# Side-chain swaps in a minibinder against a DUF6966 protein

The target is a DUF6966 domain-containing protein from Enterobacterales.

Target sequence: MKEEIKKLMMKIIVLLAESDEALWVNRFEWLNYCIDTHYDDALYEIKQLFGSANSFNDLILHRNGYMLKKENDELSSLQDELYSLLKKEIANRNAICGKNDI

Starting binder sequence: QSIEQLAAEIYQRLHRDYKRELYEIDSENPNASDEVLYEKHKAAKAAFQEQVSREIEELRAAAQ

In silico complex, binder last:
């Protein structure tokens, strides 16, 4: 499942870079690196991007004051898929490790 | 004032309303789980995107 998550992260990075979202690109590049070094911490931190106001989930891609419809449709699909994989993998790893995190 | 400027003004107004709605969702649901907030935010985003598309299409149709 790690390779699927990294694949989705890379697709998101490319889309963000093409849409001039440099701060989010830097954030996701760092988190993608953390997947290889501190996997469980990375999974948790990536999932936290989806939870509240100013989250990654709230992001709208735009250029010159126009909403980028095609790019936002793609972003929404990638966000849904990534969130689903993160939930599944965190639950699976918690079951194996017997963690009591909430 | 060009069509592009009018479209940008529509986007900016709707985007401000969207950001306000997200904060209201969080404040009205202080005990909601992250998963519940995720679904509520996703619904608000979808509604925002649809409203932007509708108003821009109406603007372009009126301007021919």
């Amino acid at each position: 499942m790690k390779e699927e998550i990294k694949k989705l992260m890379m697709k998101i990075i490319v889309l963000l870079a093409e849409s001039d979202e440099a701060l989010w690109v830097n954030r996701f590049e760092w988190l993608n690196y953390c997947i290889d070094t501190h996997y469980d911490d990375a999974l948790y931190e990536i999932k936290q991007l989806f939870g509240s106001a100013n989250s990654f989930n709230d992001l709208i891609l735009h250029r010159n004051g126009y909403m980028l419809k095609k790019e936002n449709d793609e972003l929404s699909s990638l966000q849904d898929e990534l969130y689903s994989l993160l939930k599944k993998e965190i639950a699976n790893r918690n079951a194996i490790c017997g963690k009591n995190d909430i | 004032q060009s069509i592009e400027q009018l479209a940008a003004e529509i986007y900016q107004r709707l985007h401000r309303d969207y950001k306000r709605e997200l904060y209201e969702i969080d404040s009205e649901n202080p005990n909601a789980s992250d998963e519940v907030l995720y679904e509520k935010h996703k619904a608000a985003k979808a509604a925002f995107q649809e409203q932007v598309s509708r108003e821009i299409e109406e603007l372009r149709a009126a301007a021919q």

All structures and binding changes here are computed predictions, and none has been confirmed by measurement.

## L to K at position 22

Is swapping the binder's L22 for K likely to gain or lose affinity? It is predicted to lose, so the starting design remains the baseline.

L22, on the binder's first helix, rests against target D58. Lysine might seem a natural partner for that acid, but the variant yields no reliable bound structure, leaving the cause unclear.

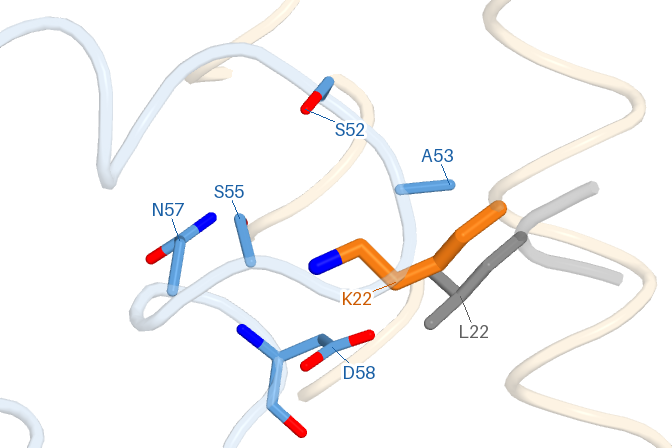
L to K at position 22, with the old side chain gray, the new one orange, and target residues including A53, N57 and D58 blue. Only one of the repeated predictions is pictured each time, with dashes for its possible hydrogen bonds; the discussion ignores those that don't recur across predictions.

## R to N at position 60

If only better binders are worth keeping, does R to N at position 60 qualify? It doesn't; predicted binding is flat, and the swap is dropped.

Neither side chain at this second-helix position keeps a steady hold on the target. Elsewhere, binder D26 gains a contact with target S52, to no evident benefit.

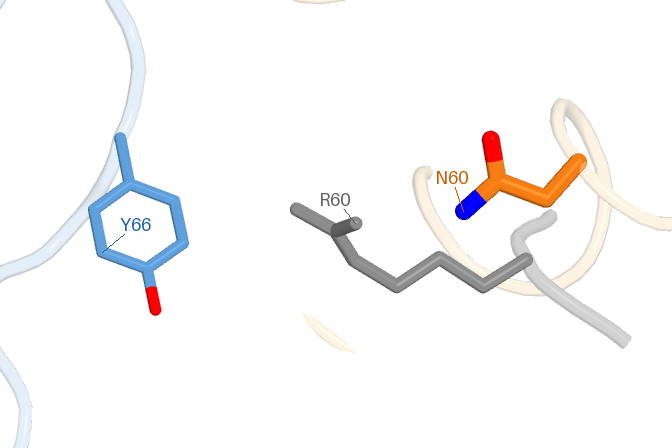
R to N at position 60, shown with target Y66.

## E to I at position 4, Y to H at 18, D to F at 26

Are these three swaps together an improvement or a regression? They are a predicted regression, and the baseline stands.

In the baseline, binder E4 touches and hydrogen-bonds to target Y66. Binder Y18 lies against target I60 and bonds to the backbone of D58, while binder D26 bonds to the backbone of target A53. The variant cannot be placed with confidence, and no single swap can be blamed.

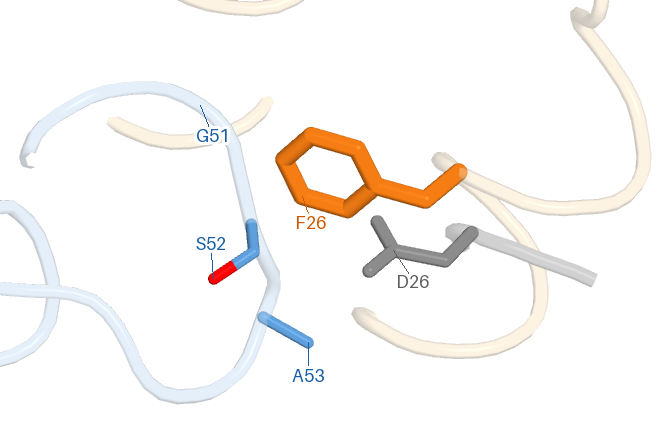
D to F at position 26, with target G51, S52 and A53.

## K to H at position 42

What should we expect from K to H at position 42? Binding is likely impaired, so K42 stays.

This second-helix lysine forms a salt bridge with target D80. Histidine is shorter and mostly uncharged, so it probably cannot maintain the pairing, though there is no dependable model of the variant to check.

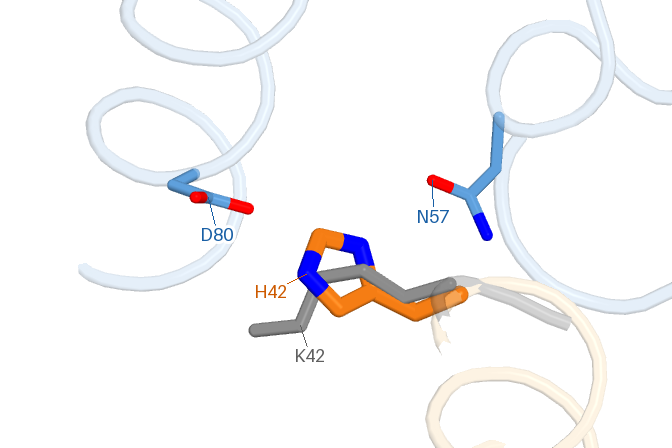
K to H at position 42, with target N57 and D80.

## Y to F at position 38

Would Y to F at position 38 raise or lower affinity? Likely neither; predicted affinity holds, and the baseline keeps Y38.

Both rings sit against target F50, N57 and Y83 from the second helix. The swap removes a hydrogen bond to target D80 and another from the binder's backbone to N57, suggesting that packing matters more here than those bonds.

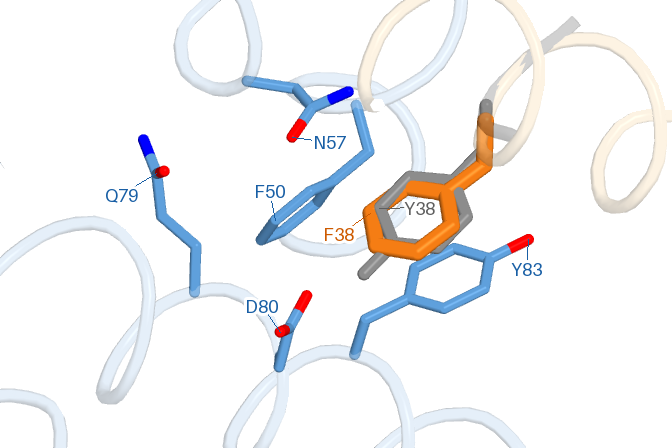
Y to F at position 38, with target F50, N57, D80 and Y83.

## Y to I at position 23

Does Y to I at position 23 earn a place by improving binding? It doesn't; computed binding is about the same.

Y23, on the first helix, covers target A53 and hydrogen-bonds to N54. Isoleucine only grazes A53, so the tyrosine's contacts appear to contribute little.

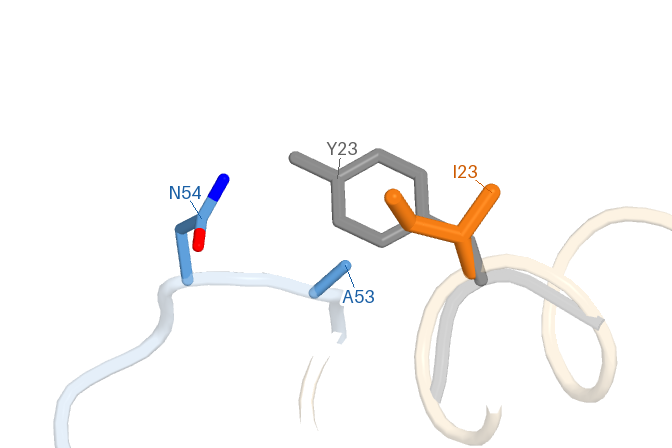
Y to I at position 23, with target A53 and N54.

## Y to F at position 11

Is Y to F at position 11 a step forward or back? It is a large predicted step forward, and this variant becomes the baseline.

Both rings reach from the first helix to target I60, H62, G65 and M67. Elsewhere, binder Y18 gains packing against target D58. Such similar contacts hardly explain so large a gain. One possibility is that this partly greasy patch penalizes a hydroxyl buried without a partner.

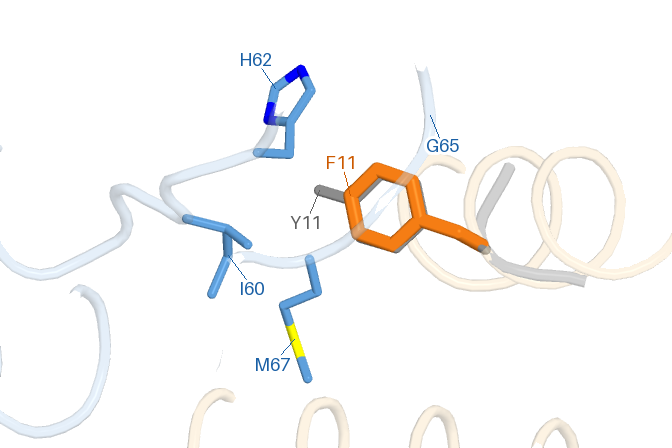
Y to F at position 11, with target I60, H62, G65 and M67.

## F to Q at position 11

How should F to Q at position 11 compare with the baseline? Binding is expected to be greatly impaired, so F11 stays.

Glutamine touches target M67 and bonds to its backbone, but gives up I60, H62 and G65. Binder A8 and Q49 also lose contacts, although binder F48 picks up target M67. A flexible polar side chain seems a poor substitute for a broad nonpolar ring.

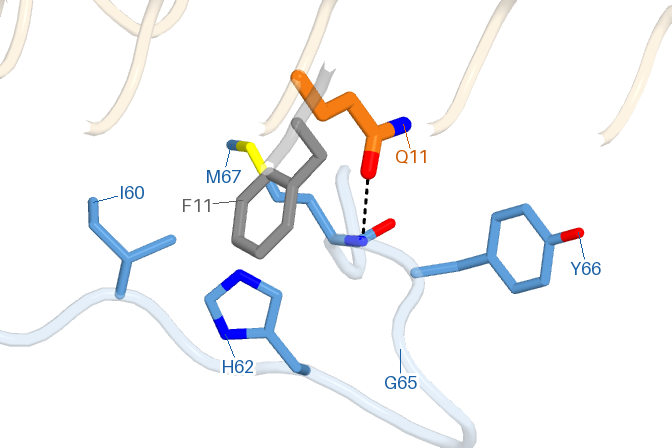
F to Q at position 11, with target I60, H62, G65 and M67.

## Y to F at position 38, alongside F11

With F11 in place, does Y to F at position 38 gain or lose affinity? Neither, by prediction, and the swap is set aside.

The ring still meets target F50, N57 and Y83, and the lost bond to D80 again looks dispensable. Binder D34 also gains a salt bridge with target K47.

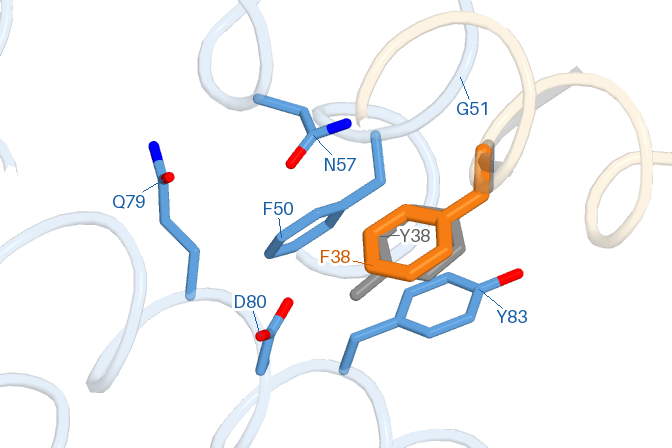
Y to F at position 38, with target F50, N57, D80 and Y83.

## E to S at position 4, L to F at 22, D to N at 34

If the bar is tighter binding, does this trio clear it? It doesn't; predicted binding goes down, and none of the swaps is kept.

Binder S4 hydrogen-bonds to target Y66 but loses the packing there. Binder F22 spreads from target D58 onto A53 and N57, and binder N34 bonds to target K47 and Y83, which aspartate only brushed.

Meanwhile, target D58 gains a salt bridge with binder K19 but loses its packing and hydrogen bond with binder H41. That loss may outweigh the additions, though the swaps' effects cannot be separated.

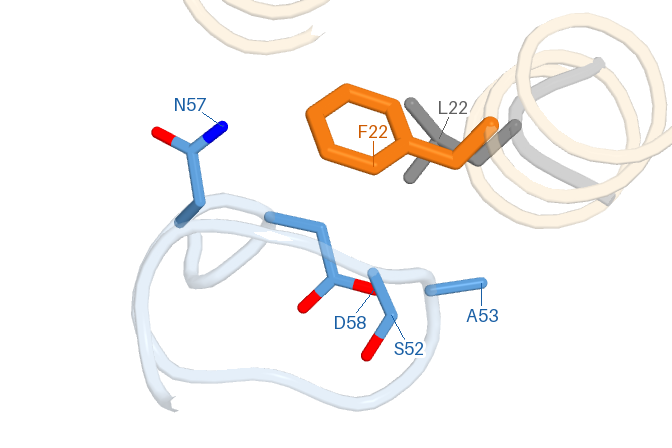
L to F at position 22, with target A53, N57 and D58.

## D to K at position 34

Is D to K at position 34 better or worse than the baseline? It is modelled as on par, and D34 stays.

Aspartate skims target K47, Q48 and Y83, while lysine skims Q48, F50, G51 and Y83. Neither engages firmly from this second-helix position, which may be why reversing the charge matters so little.

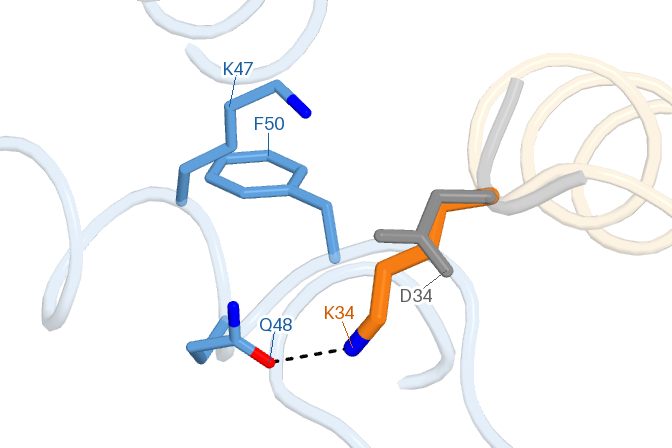
D to K at position 34, with target K47, Q48 and F50.

## E to A at position 35, L to N at 37, H to T at 41

What is the outlook for these three second-helix swaps? Predicted binding is severely impaired, and the baseline is unchanged.

Binder E35 forms salt bridges with target K47 and K87; alanine offers only a bond from its backbone to target Y83. Binder N37 retains leucine's contact with target G51 and adds a hydrogen bond. Binder T41 touches target N57 and D58, but lacks histidine's contact with S52 and bond to D58. Any of these changes could contribute.

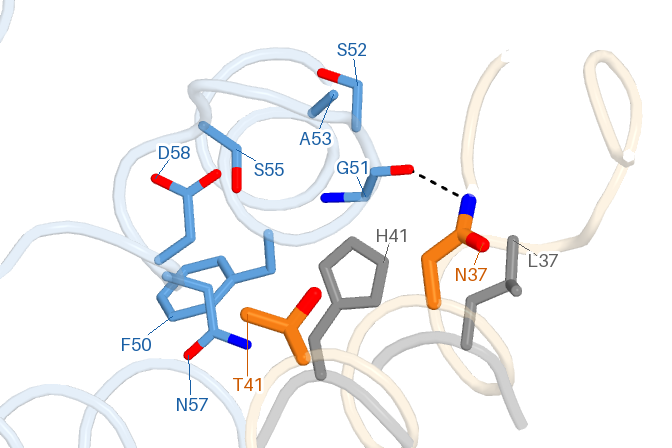
H to T at position 41 and L to N at position 37, with target G51, S52, N57 and D58.

## E to D at position 35

Is E to D at position 35 likely to strengthen or weaken binding? Affinity is predicted to hold, and the baseline keeps E35.

The shorter acid loses the salt bridge to target K47 but preserves the one to K87, along with a hydrogen bond to Y83. Those remaining links seem sufficient.

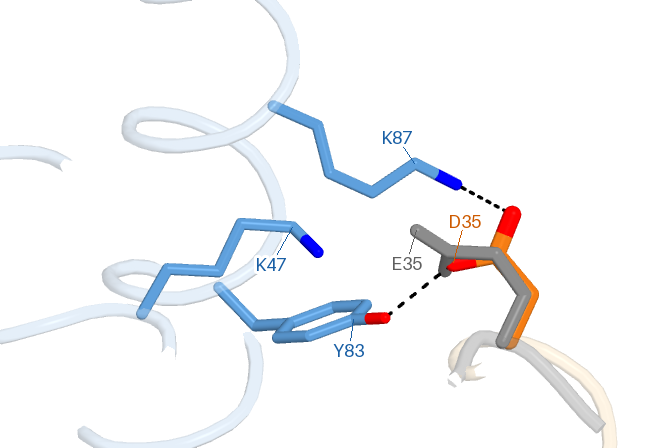
E to D at position 35, with target K47, Y83 and K87.

## D to W at position 34, E to A at 35, F to N at 48

Does this combination qualify as a better binder? It doesn't; computed binding falls sharply, and the variant is discarded.

Binder W34 gains packing against target K47, F50 and Y83, but A35 forfeits both of glutamate's salt bridges. Further along the second helix, F48 leans on target I60, whereas N48 scarcely reaches it, and binder Q49 loses I60 too. Lost charge pairing, lost nonpolar cover or both could be responsible.

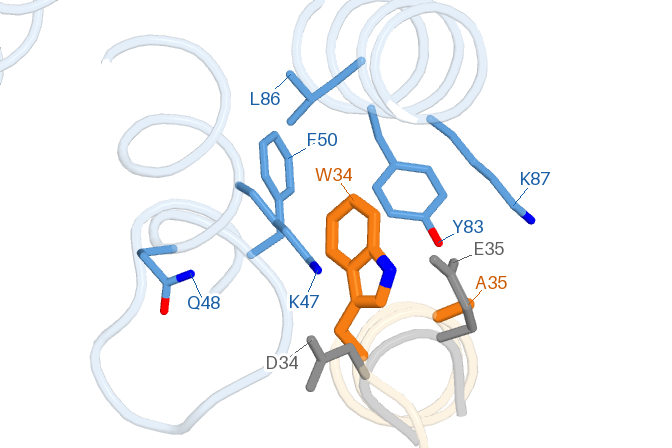
D to W at position 34 and E to A at position 35, with target K47, F50, Y83 and K87.

## H to T at position 41

On its own, is H to T at position 41 an improvement or a regression? It is a large predicted regression, so H41 stays.

Threonine again touches target N57 and D58 while losing the S52 contact and the hydrogen bond to D58. Histidine's reach and bonding ability probably suit this target loop. This swap alone could account for the earlier triple variant containing it, though that does not prove its companions harmless.

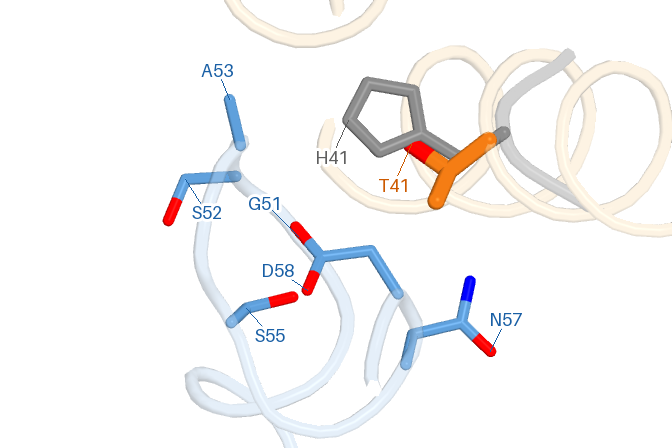
H to T at position 41, with target S52, N57 and D58.

## K to Y at position 45

What outcome is expected for K to Y at position 45? Modelled binding is much weaker, and K45 is retained.

From the second helix, lysine lies along target I60 and hydrogen-bonds to Q79 and the backbone of N57. Tyrosine keeps I60, adds S76 and bonds to the backbone of N72 instead. Binder Q49 loses target I60, and new contacts around target G51 and S52 do not compensate. A slender, positively charged donor appears to fit better than a rigid ring.

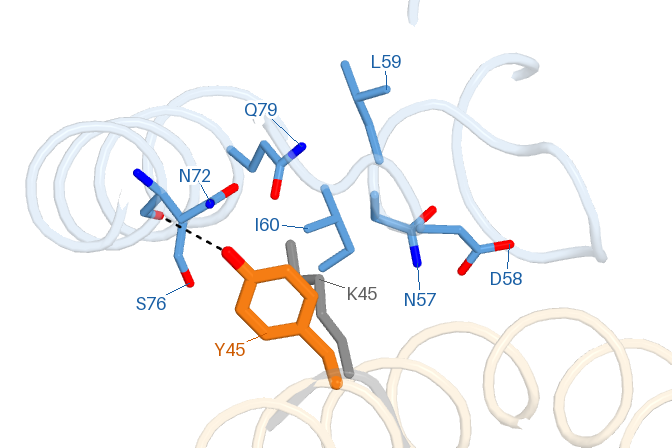
K to Y at position 45, with target N57, I60, N72, S76 and Q79.

## Y to L at position 38

Does Y to L at position 38 add affinity or cost it? The prediction is neither, so the baseline carries on.

Leucine holds target N57 and Y83 while giving up F50 and the bond to D80. A sizeable nonpolar side chain seems enough here, aromatic or not.

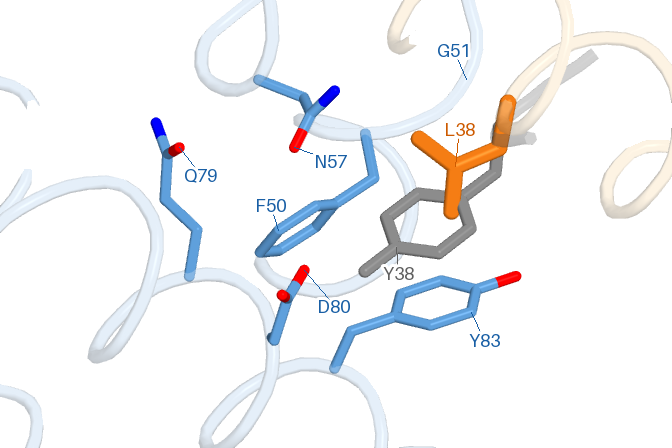
Y to L at position 38, with target F50, N57, D80 and Y83.

## Q to Y at position 12

If only gains count, does Q to Y at position 12 make the cut? It does; predicted binding goes up, and Y12 joins F11 in the baseline.

Glutamine at this first-helix position has no lasting contact with the target. Tyrosine settles against target H62, N64 and G65 and hydrogen-bonds to the backbone of G65. It probably helps by extending the interface beside binder F11 without sacrificing an existing contact.

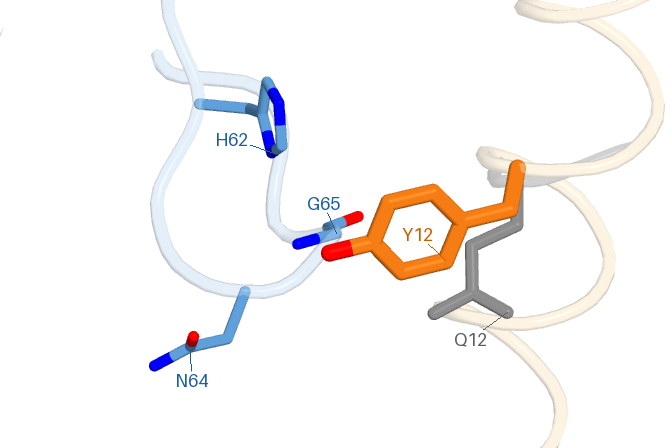
Q to Y at position 12, with target H62, N64 and G65.

## D to Q at position 34, E to D at 35, Y to F at 38

Do these three swaps improve on the baseline or fall behind it? They are a predicted improvement, and all three are kept.

Binder Q34 trades aspartate's salt bridge with target K47 for hydrogen bonds to that side chain and to the backbones of K47 and F50, while resting against K47 and Y83. Binder D35 bonds to target Y83 and forms a salt bridge with K87, which E35 merely touches in this baseline. Binder F38 keeps the ring's packing without the bond to target D80.

The swaps at 35 and 38 were each neutral earlier, making Q34 a tempting explanation. It is never tested alone, however, so the credit belongs to the combination.

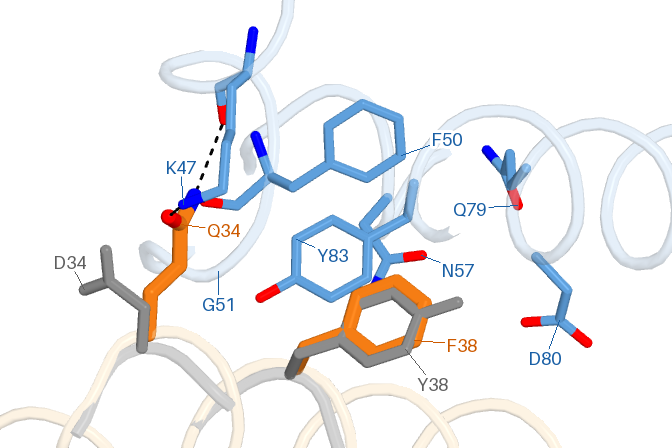
Y to F at position 38 and D to Q at position 34, with target K47, F50, N57, D80 and Y83.

## What this target wants from a binder

The best design overall carries F11, Y12, Q34, D35 and F38, and is predicted to bind far better than the starting design.

Final binder sequence: QSIEQLAAEIFYRLHRDYKRELYEIDSENPNASQDVLFEKHKAAKAAFQEQVSREIEELRAAAQ

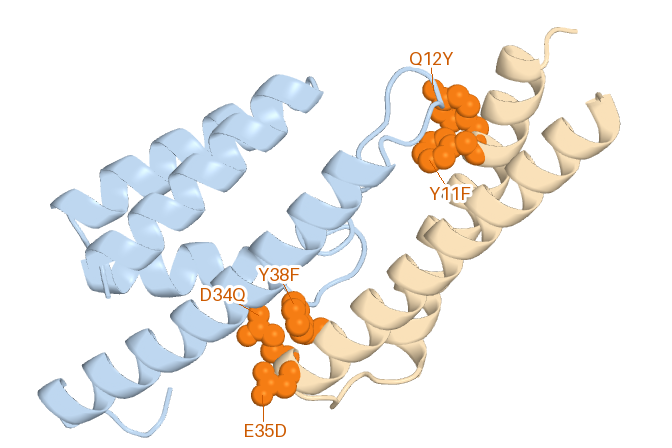
The whole final complex, with the target pale blue, the binder pale orange, and side chains that differ from the start as orange spheres.

The predictions favor aromatic cover over the target loop from I60 to M67. At binder position 11, phenylalanine does far better than tyrosine or glutamine, while tyrosine at 12 adds packing and a hydrogen bond. Binder Y18, F48, Q49 and V52 also cover this patch, though none is tested alone.

They also favor specific polar partners along the second helix: H41 for target D58, K42 for target D80, and K45 for target N57 and Q79. Near target K47, Y83 and K87, the preferred combination is glutamine at 34, aspartate at 35 and phenylalanine at 38. Binder position 38 also accepts tyrosine or leucine, and positions 23 and 60 tolerate the swaps tried.

The changes to avoid, by these predictions, are glutamine at 11, lysine in place of L22, and swaps that break the polar links at 41, 42 or 45. Extra contacts from a bulky ring are no assurance of a gain when established ones disappear in the same variant.